# Fitting a minibinder to bleomycin resistance protein

The binder covers a stretch of beta sheet and neighbouring loops on bacterial bleomycin resistance protein, a surface rich in phenylalanine and histidine and dotted with charged side chains. An 80-residue minibinder, it meets this surface mainly through its first and fourth helices.

Target sequence: MERVVPVLQIDDYQQACDFYVKGLGFSIEFEHRHEPGFPVFLGIRKGDLYFHLSEHGKGHVGTEVYVFVDDIQAWYERCQANGIATETPPEPKPWGNTDMPLKDPFRNLLRFSQTGTHEGQNTPNKDA

Starting binder: GISMKEILTKEQLLVIDDLLDVVYGGDEEARARLAAVSDEEIDEILDGLQELAENANNESEGEFYQMLYADLAAVREARQ

Co-folded model of the target and the binder:
């Protein structure tokens, strides 16, 4: 079984838990912290989605990840129910996907995408 | 399963913390502290990480210990 484990850098344990666990419904599978006040490192999972979250490191600028999902409307409704602001509701794209960009509190961008929600458009300006 | 505090000393846990700061941030002070750790201490930590991986509470935790092992072993090998 092939899989990838992206690492997202975070700045605060409680804010990360509020966003990913409470807000988005992930579960923490492990957490590592030497002592109170030290950086934390987390493994979080929701279904097939698995990330490491790392408070280690300095000067990070954030990471963008595509997150392909089966039901983008359900993700949007969870965000709404839990007070997670999205810039837009799920938005159809010309290539047949519906996308919802979501920023976490740490400059990471989770671009949720559901493929094949509608027919794609022809090439732009072809017959204008 | 067992925890890192049961297998590694406080000083060894600080080595792990520095390793993570090097890997995820290139922290110069953490790199210097890590470089100062003896080969013997690194080997003891590697043994502890192996035991932790074999006795982890779940697969994800075990993989985290294996990742730490691989990163620290690379530091050890680079000294050869």
């Amino acid at each position: 079984m092939e899989r990838v484990v992206p690492v997202l850098q975070i700045d605060d344990y409680q804010q990360a838990c509020d966003f990913y666990v409470k807000g988005l419904g992930f579960s923490i599978e492990f957490e590592h912290r030497h002592e109170p006040g030290f950086p934390v490192f987390l493994g979080i999972r929701k279904g097939d989605l698995y990330f490491h979250l790392s408070e280690h490191g300095k000067g990070h600028v954030g990471t963008e990840v595509y997150v392909f999902v089966d039901d983008i409307q359900a993700w949007y409704e969870r965000c709404q129910a839990n007070g997670i602001a999205t810039e837009t509701p799920p938005e159809p794209k010309p290539w047949g996907n519906t996308d919802m960009p979501l920023k976490d509190p740490f400059r990471n961008l989770l671009r949720f995408s559901q493929t094949g929600t509608h027919e794609g458009q022809n090439t732009p300006n072809k017959d204008a | 399963g067992i925890s890192m505090k049961e297998i590694l000393t406080k000083e060894q846990l600080l080595v792990i913390d520095d390793l993570l700061d090097v890997v995820y941030g290139g922290d110069e002070e953490a790199r210097a502290r890590l470089a100062a750790v003896s080969d013997e201490e690194i080997d003891e930590i590697l043994d502890g990480l192996q035991e932790l991986a074999e006795n982890a509470n779940n697969e994800s935790e075990g993989e985290f210990y294996q990742m730490l092992y691989a990163d620290l072993a690379a530091v050890r090998e680079a000294r050869q």

Every structure and outcome here comes from computation, with nothing measured at the bench. Each round alters the best design so far, the incumbent, and is compared with it.

## 1. Y24R

Would you expect Y24R to help the binder engage? No, predicted engagement is about the same. On helix 1, Tyr24 rests against the target's Val7, Phe41 and His56. Arginine gives up Phe41 but hydrogen-bonds to Gln9 and the His56 backbone, while binder Asp27 loses its salt bridge to target Lys58. The gains and losses may cancel.

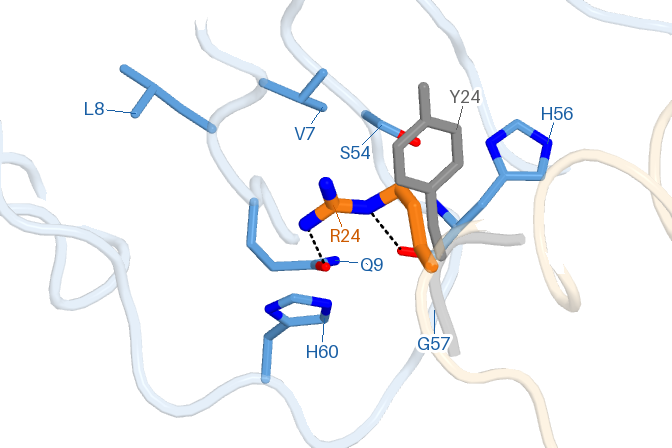
Y24R near Val7, Gln9 and His56, with the old side chain gray, the new one orange and target residues blue. Only one of the repeated predictions is pictured each time, with dashes for its possible hydrogen bonds; a bond that most other predictions lack is treated as absent in the text.

## 2. S60E

Does S60E make the binder less sticky? No, it is modelled as about equally sticky. On helix 4, Ser60 hydrogen-bonds to target Glu29. Glutamate instead forms a salt bridge with target Arg45, but repulsion from nearby Glu29 probably offsets that attraction.

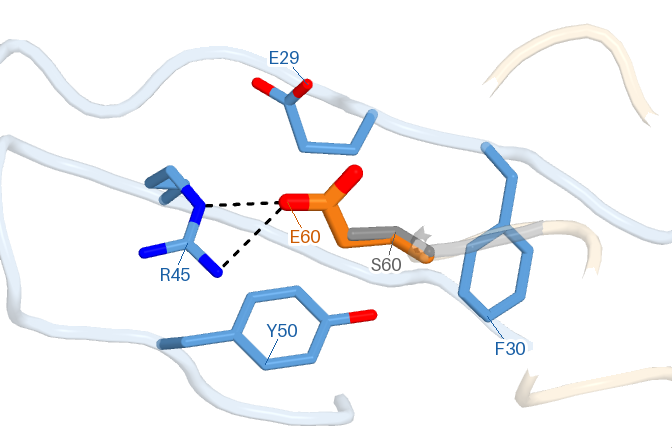
S60E beside target Glu29, Phe30, Arg45 and Tyr50.

## 3. D21N

Is binding diminished by D21N? No, it is predicted to hold steady. This helix 1 position sheds its charge and stays against target His56, trading its hydrogen bond there for one to the Gly57 backbone.

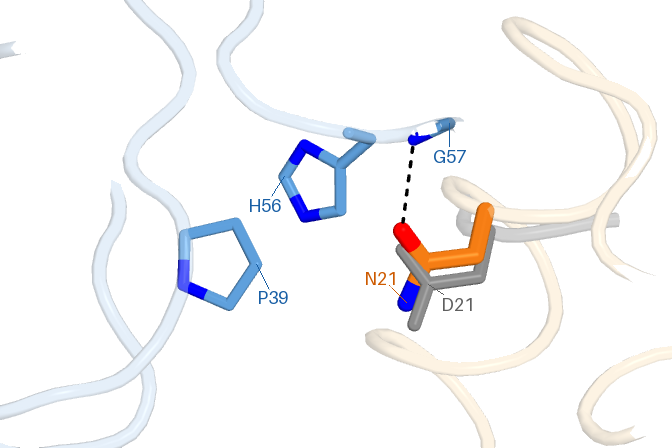
D21N with target Pro39, His56 and Gly57.

## 4. F64L

Does F64L improve binding, or is it a liability? It's a predicted liability. Phe64, on helix 4, nestles among the target's Phe30, His32 and Phe41. Leucine may fill that aromatic cluster poorly, though the variant cannot be placed reliably enough to tell.

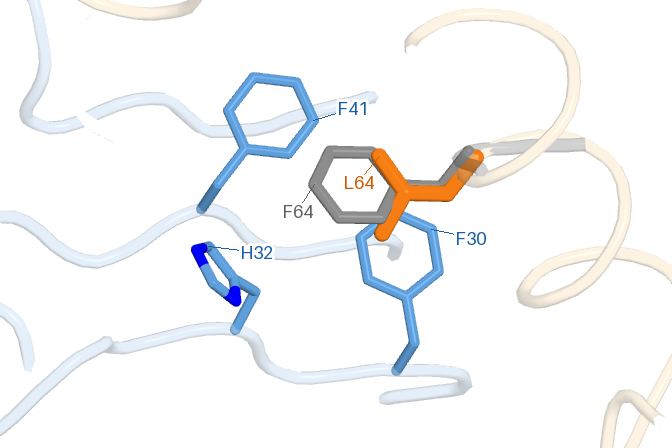
F64L amid target Phe30, His32 and Phe41.

## 5. D21M

Is D21M positive, negative or null for affinity? Positive, by prediction, and it becomes the incumbent. Methionine loses aspartate's hydrogen bond to target His56 but still lies against it, and binder Ser60 gains a hydrogen bond to target Arg45. Since asparagine made little difference, the benefit may come from nonpolar packing more than from removing the charge.

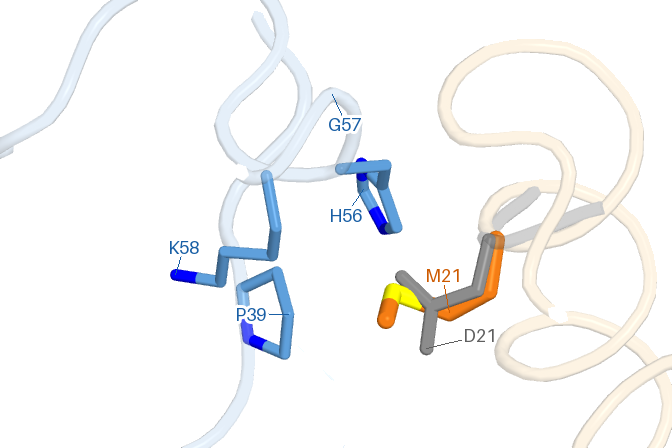
D21M near target Pro39, His56 and Lys58.

## 6. E61L

Is the E61L variant a stronger binder than the incumbent, or a weaker one? Neither; its computed binding is comparable. At this helix 4 position, glutamate and leucine both lean on target Phe30.

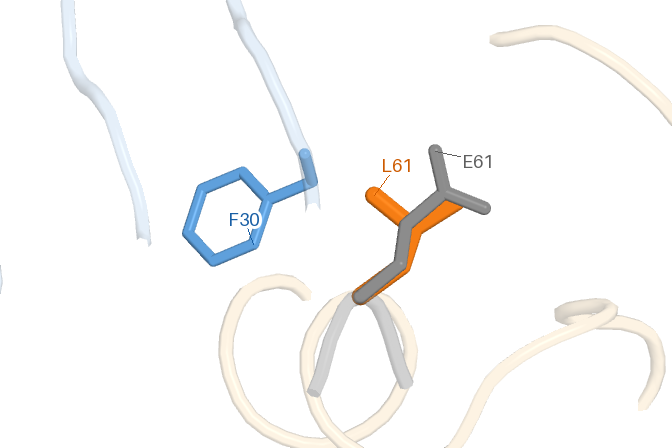
E61L beside target Phe30.

## 7. F64N

Should F64N help the binder engage? No, it is expected to hinder engagement severely. Asparagine still touches target Phe30 and Phe41 but loses His32. A small polar amide seems a poor replacement for a broad hydrophobic ring.

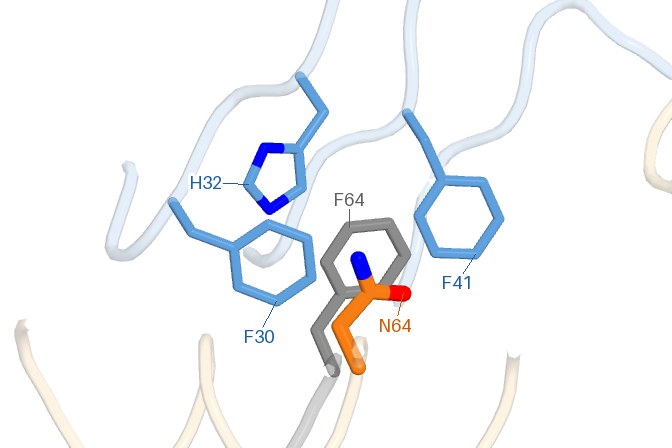
F64N with target Phe30, His32 and Phe41.

## 8. S3T+L14K+S60Y

Does the binder lose stickiness with S3T+L14K+S60Y? No, its predicted grip hardly changes. Binder loop position 3 makes no lasting contact either way, and Lys14 on helix 1 meets target His34 and Phe38 as leucine did. Tyr60 packs against target Glu29, Arg45 and Tyr50 but lacks serine's hydrogen bonds and Phe30 contact. Opposing effects could be hidden in the combination.

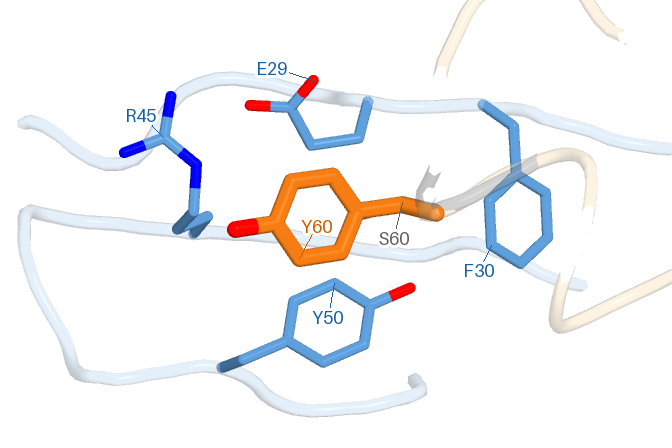
S60Y among target Glu29, Phe30, Arg45 and Tyr50.

## 9. L20I

Is binding diminished in the L20I variant? Yes, predicted binding falls. Both isomers reach target Phe41 and His56 from helix 1, but binder Tyr24 loses touch with His56 while Met21 picks up target Pro39. Isoleucine branches closer to the backbone, which may unsettle its neighbours' packing.

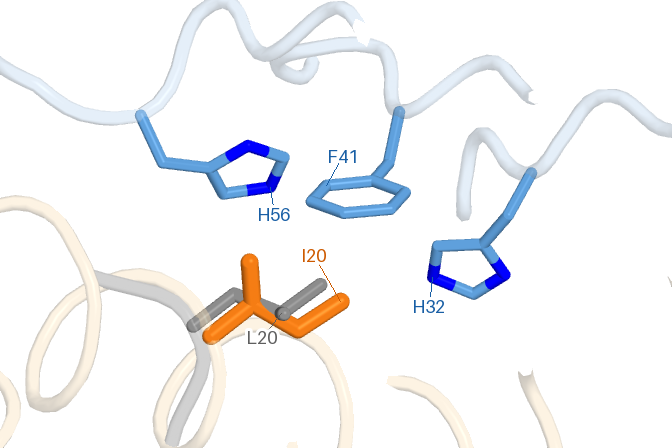
L20I near target His32, Phe41 and His56.

## 10. L14F+L20E+M21E

Is L14F+L20E+M21E an improvement or a liability? It's a major liability for modelled binding. Binder Phe14 keeps target Phe38 but loses His34. Glu20 abandons target Phe41 and hydrogen-bonds to His34, while Glu21 bonds to the target backbone at Gly57 and Lys58. Stripping water from the new carboxylates may cost more than these bonds repay, though no single substitution can be blamed.

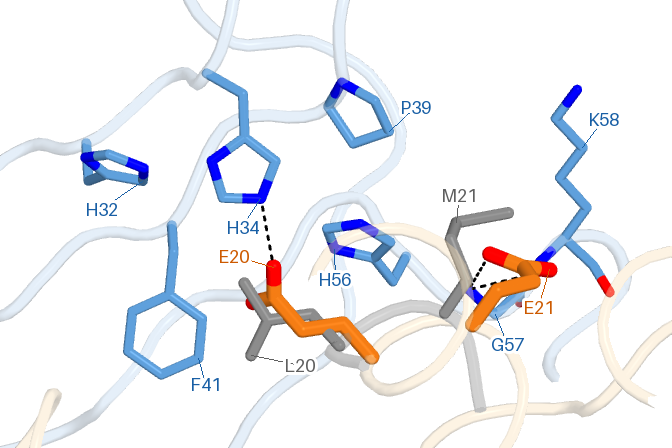
L20E+M21E with target His34, Phe41, His56, Gly57 and Lys58.

## 11. L13D

How would you rate L13D for affinity: positive, negative or null? The prediction is positive, so Asp13 joins Met21 in the incumbent. Leucine at this helix 1 position simply touches target His34. Aspartate keeps that contact and hydrogen-bonds to His32 and His34, suggesting that these histidines reward a well-placed acceptor.

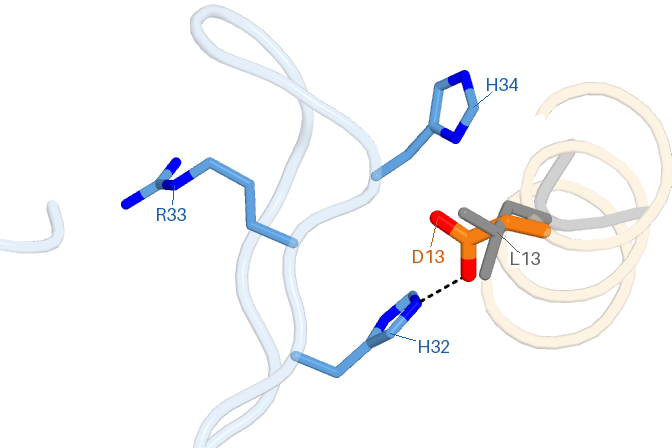
L13D beside target His32, Arg33 and His34.

## 12. E61L

On this incumbent, does E61L give a stronger binder or a weaker one? Again neither, in the predictions. Leucine just takes over glutamate's contact with target Phe30.

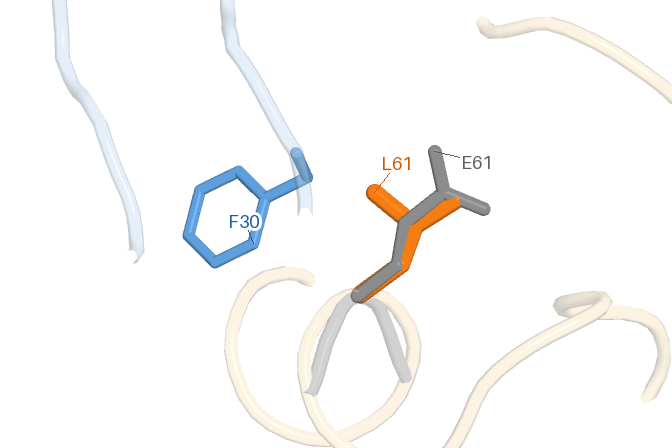
E61L against target Phe30.

## 13. L20Q

Would you expect L20Q to aid engagement? No, modelled engagement seems unaffected. Glutamine preserves the packing against target Phe41 and His56 and adds a hydrogen bond to His56, although binder Gly25 loses its backbone bond to that histidine. Like leucine, glutamine is unbranched at the beta carbon, which may explain why it fares better than isoleucine.

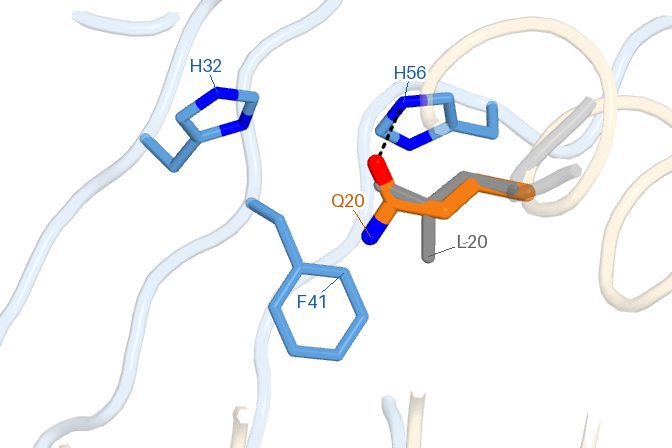
L20Q near target His32, Phe41 and His56.

## 14. L14T+S60N+F64D

Does L14T+S60N+F64D leave the binder less sticky? Yes, far less sticky by prediction. Thr14 loses target Phe38 and only grazes His34. Asn60 hydrogen-bonds to target Arg3 and Glu29 but lets go of Arg45 and Phe30. Asp64 leaves target His32 and Phe41 to bond with Tyr50 and His52. Earlier rounds make the missing Phe64 ring a likely cause, but the other substitutions may contribute.

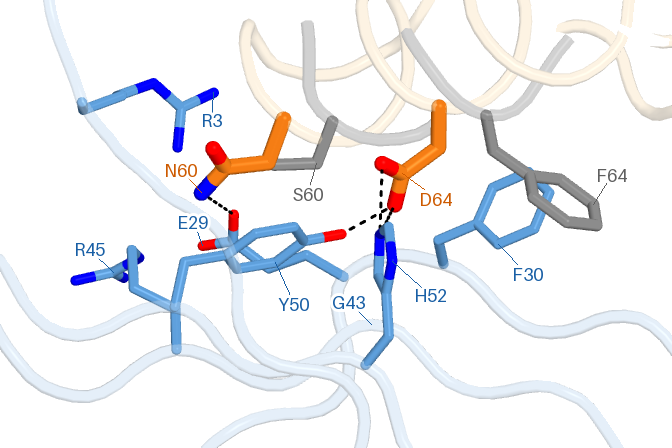
S60N+F64D with target Arg3, Glu29, Phe30, Tyr50 and His52.

## 15. K10S+S60Y+E61L

Is binding diminished by K10S+S60Y+E61L? No; predicted binding is enhanced, and all three enter the incumbent. On helix 1, Ser10 gives up lysine's salt bridge to target Glu35. Tyr60 forgoes serine's hydrogen bonds and spreads across target Glu29, Phe30, Arg45 and Tyr50, while Leu61 stays on Phe30. Binder Asn58 gains a hydrogen bond to Glu29. E61L was neutral alone, as was an earlier combination containing S60Y, so the credit belongs to the set.

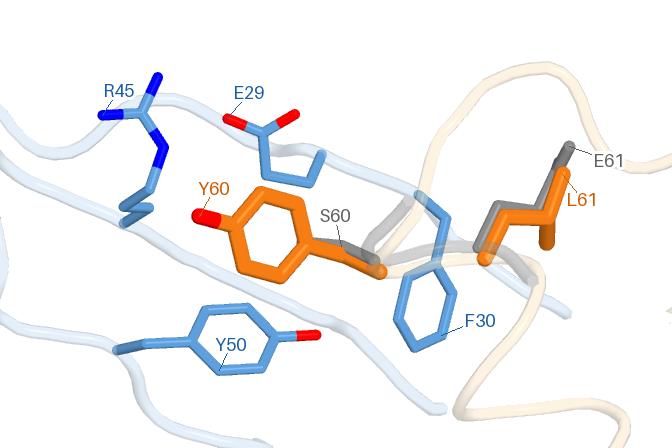
S60Y+E61L beside target Glu29, Phe30, Arg45 and Tyr50.

## 16. K5R

Does K5R improve binding, or hurt it? Neither; it is computed to be neutral. Lys5, in a binder loop, hydrogen-bonds to the backbone of target His34. Arginine finds no consistent partner, but a new hydrogen bond from binder Ser10 to target Glu35 may compensate.

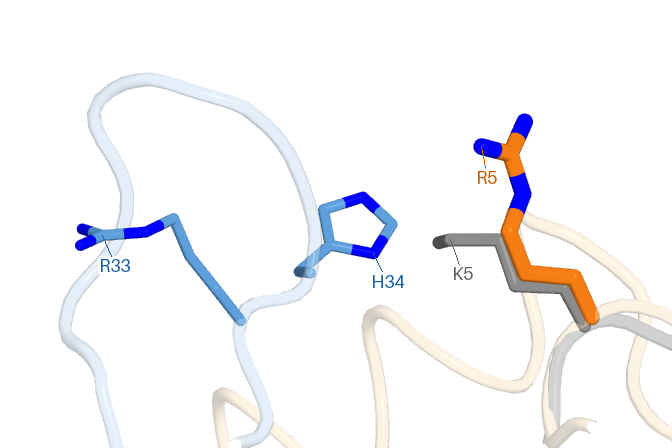
K5R near target Arg33 and His34.

## 17. Y60I

Is Y60I positive, negative or null for affinity? Negative, according to the prediction. Isoleucine retains target Glu29, Phe30 and Tyr50 but no longer reaches Arg45. New salt bridges from binder Asp27 and Glu59 to target Lys58 and Arg3, respectively, do not rescue it. In this design, tyrosine's reach appears to matter.

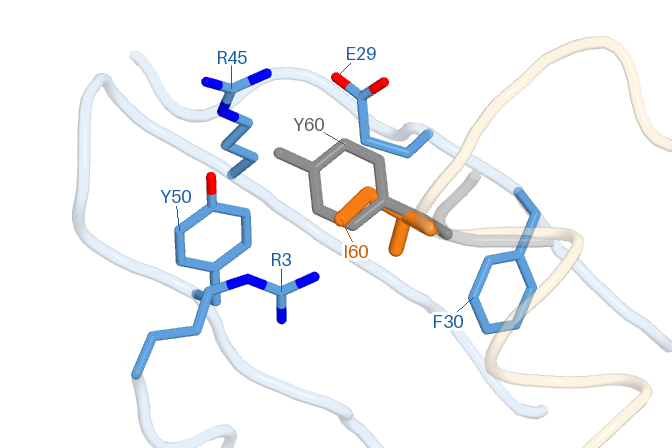
Y60I among target Glu29, Phe30, Arg45 and Tyr50.

## What this target wants from a binder

The best design is the incumbent from round 15, carrying K10S+L13D+D21M+S60Y+E61L. It is predicted to bind far better than the starting design, with a confidently modelled interface.

Final binder: GISMKEILTSEQDLVIDDLLMVVYGGDEEARARLAAVSDEEIDEILDGLQELAENANNEYLGEFYQMLYADLAAVREARQ

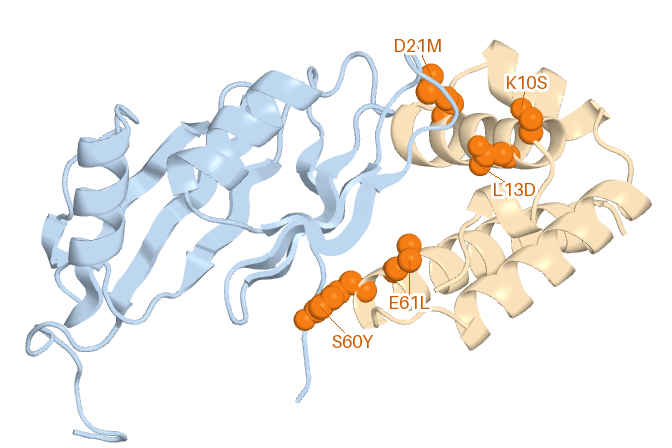
The final complex, with the target pale blue, the binder pale orange and side chains that differ from the start as orange spheres.

On helix 4, the predictions favor phenylalanine at binder position 64, set against target Phe30, His32 and Phe41. Alongside Ser10 and Leu61, they favor tyrosine at 60, where it extends to target Arg45. Position 61 accepts either glutamate or leucine.

On helix 1, they favor aspartate at 13 to hydrogen-bond with target His32 and His34, and methionine at 21 to lie against His56. Position 20 takes leucine or glutamine, both spanning target Phe41 and His56. Binder Leu14 and Tyr24 extend the packing, though arginine serves about as well at 24.

The predictions argue against smaller or polar replacements for Phe64, isoleucine at 20 or 60, and, less certainly, paired glutamates at 20 and 21. Extra hydrogen bonds look most useful on this surface when the packing against its aromatic rings stays intact.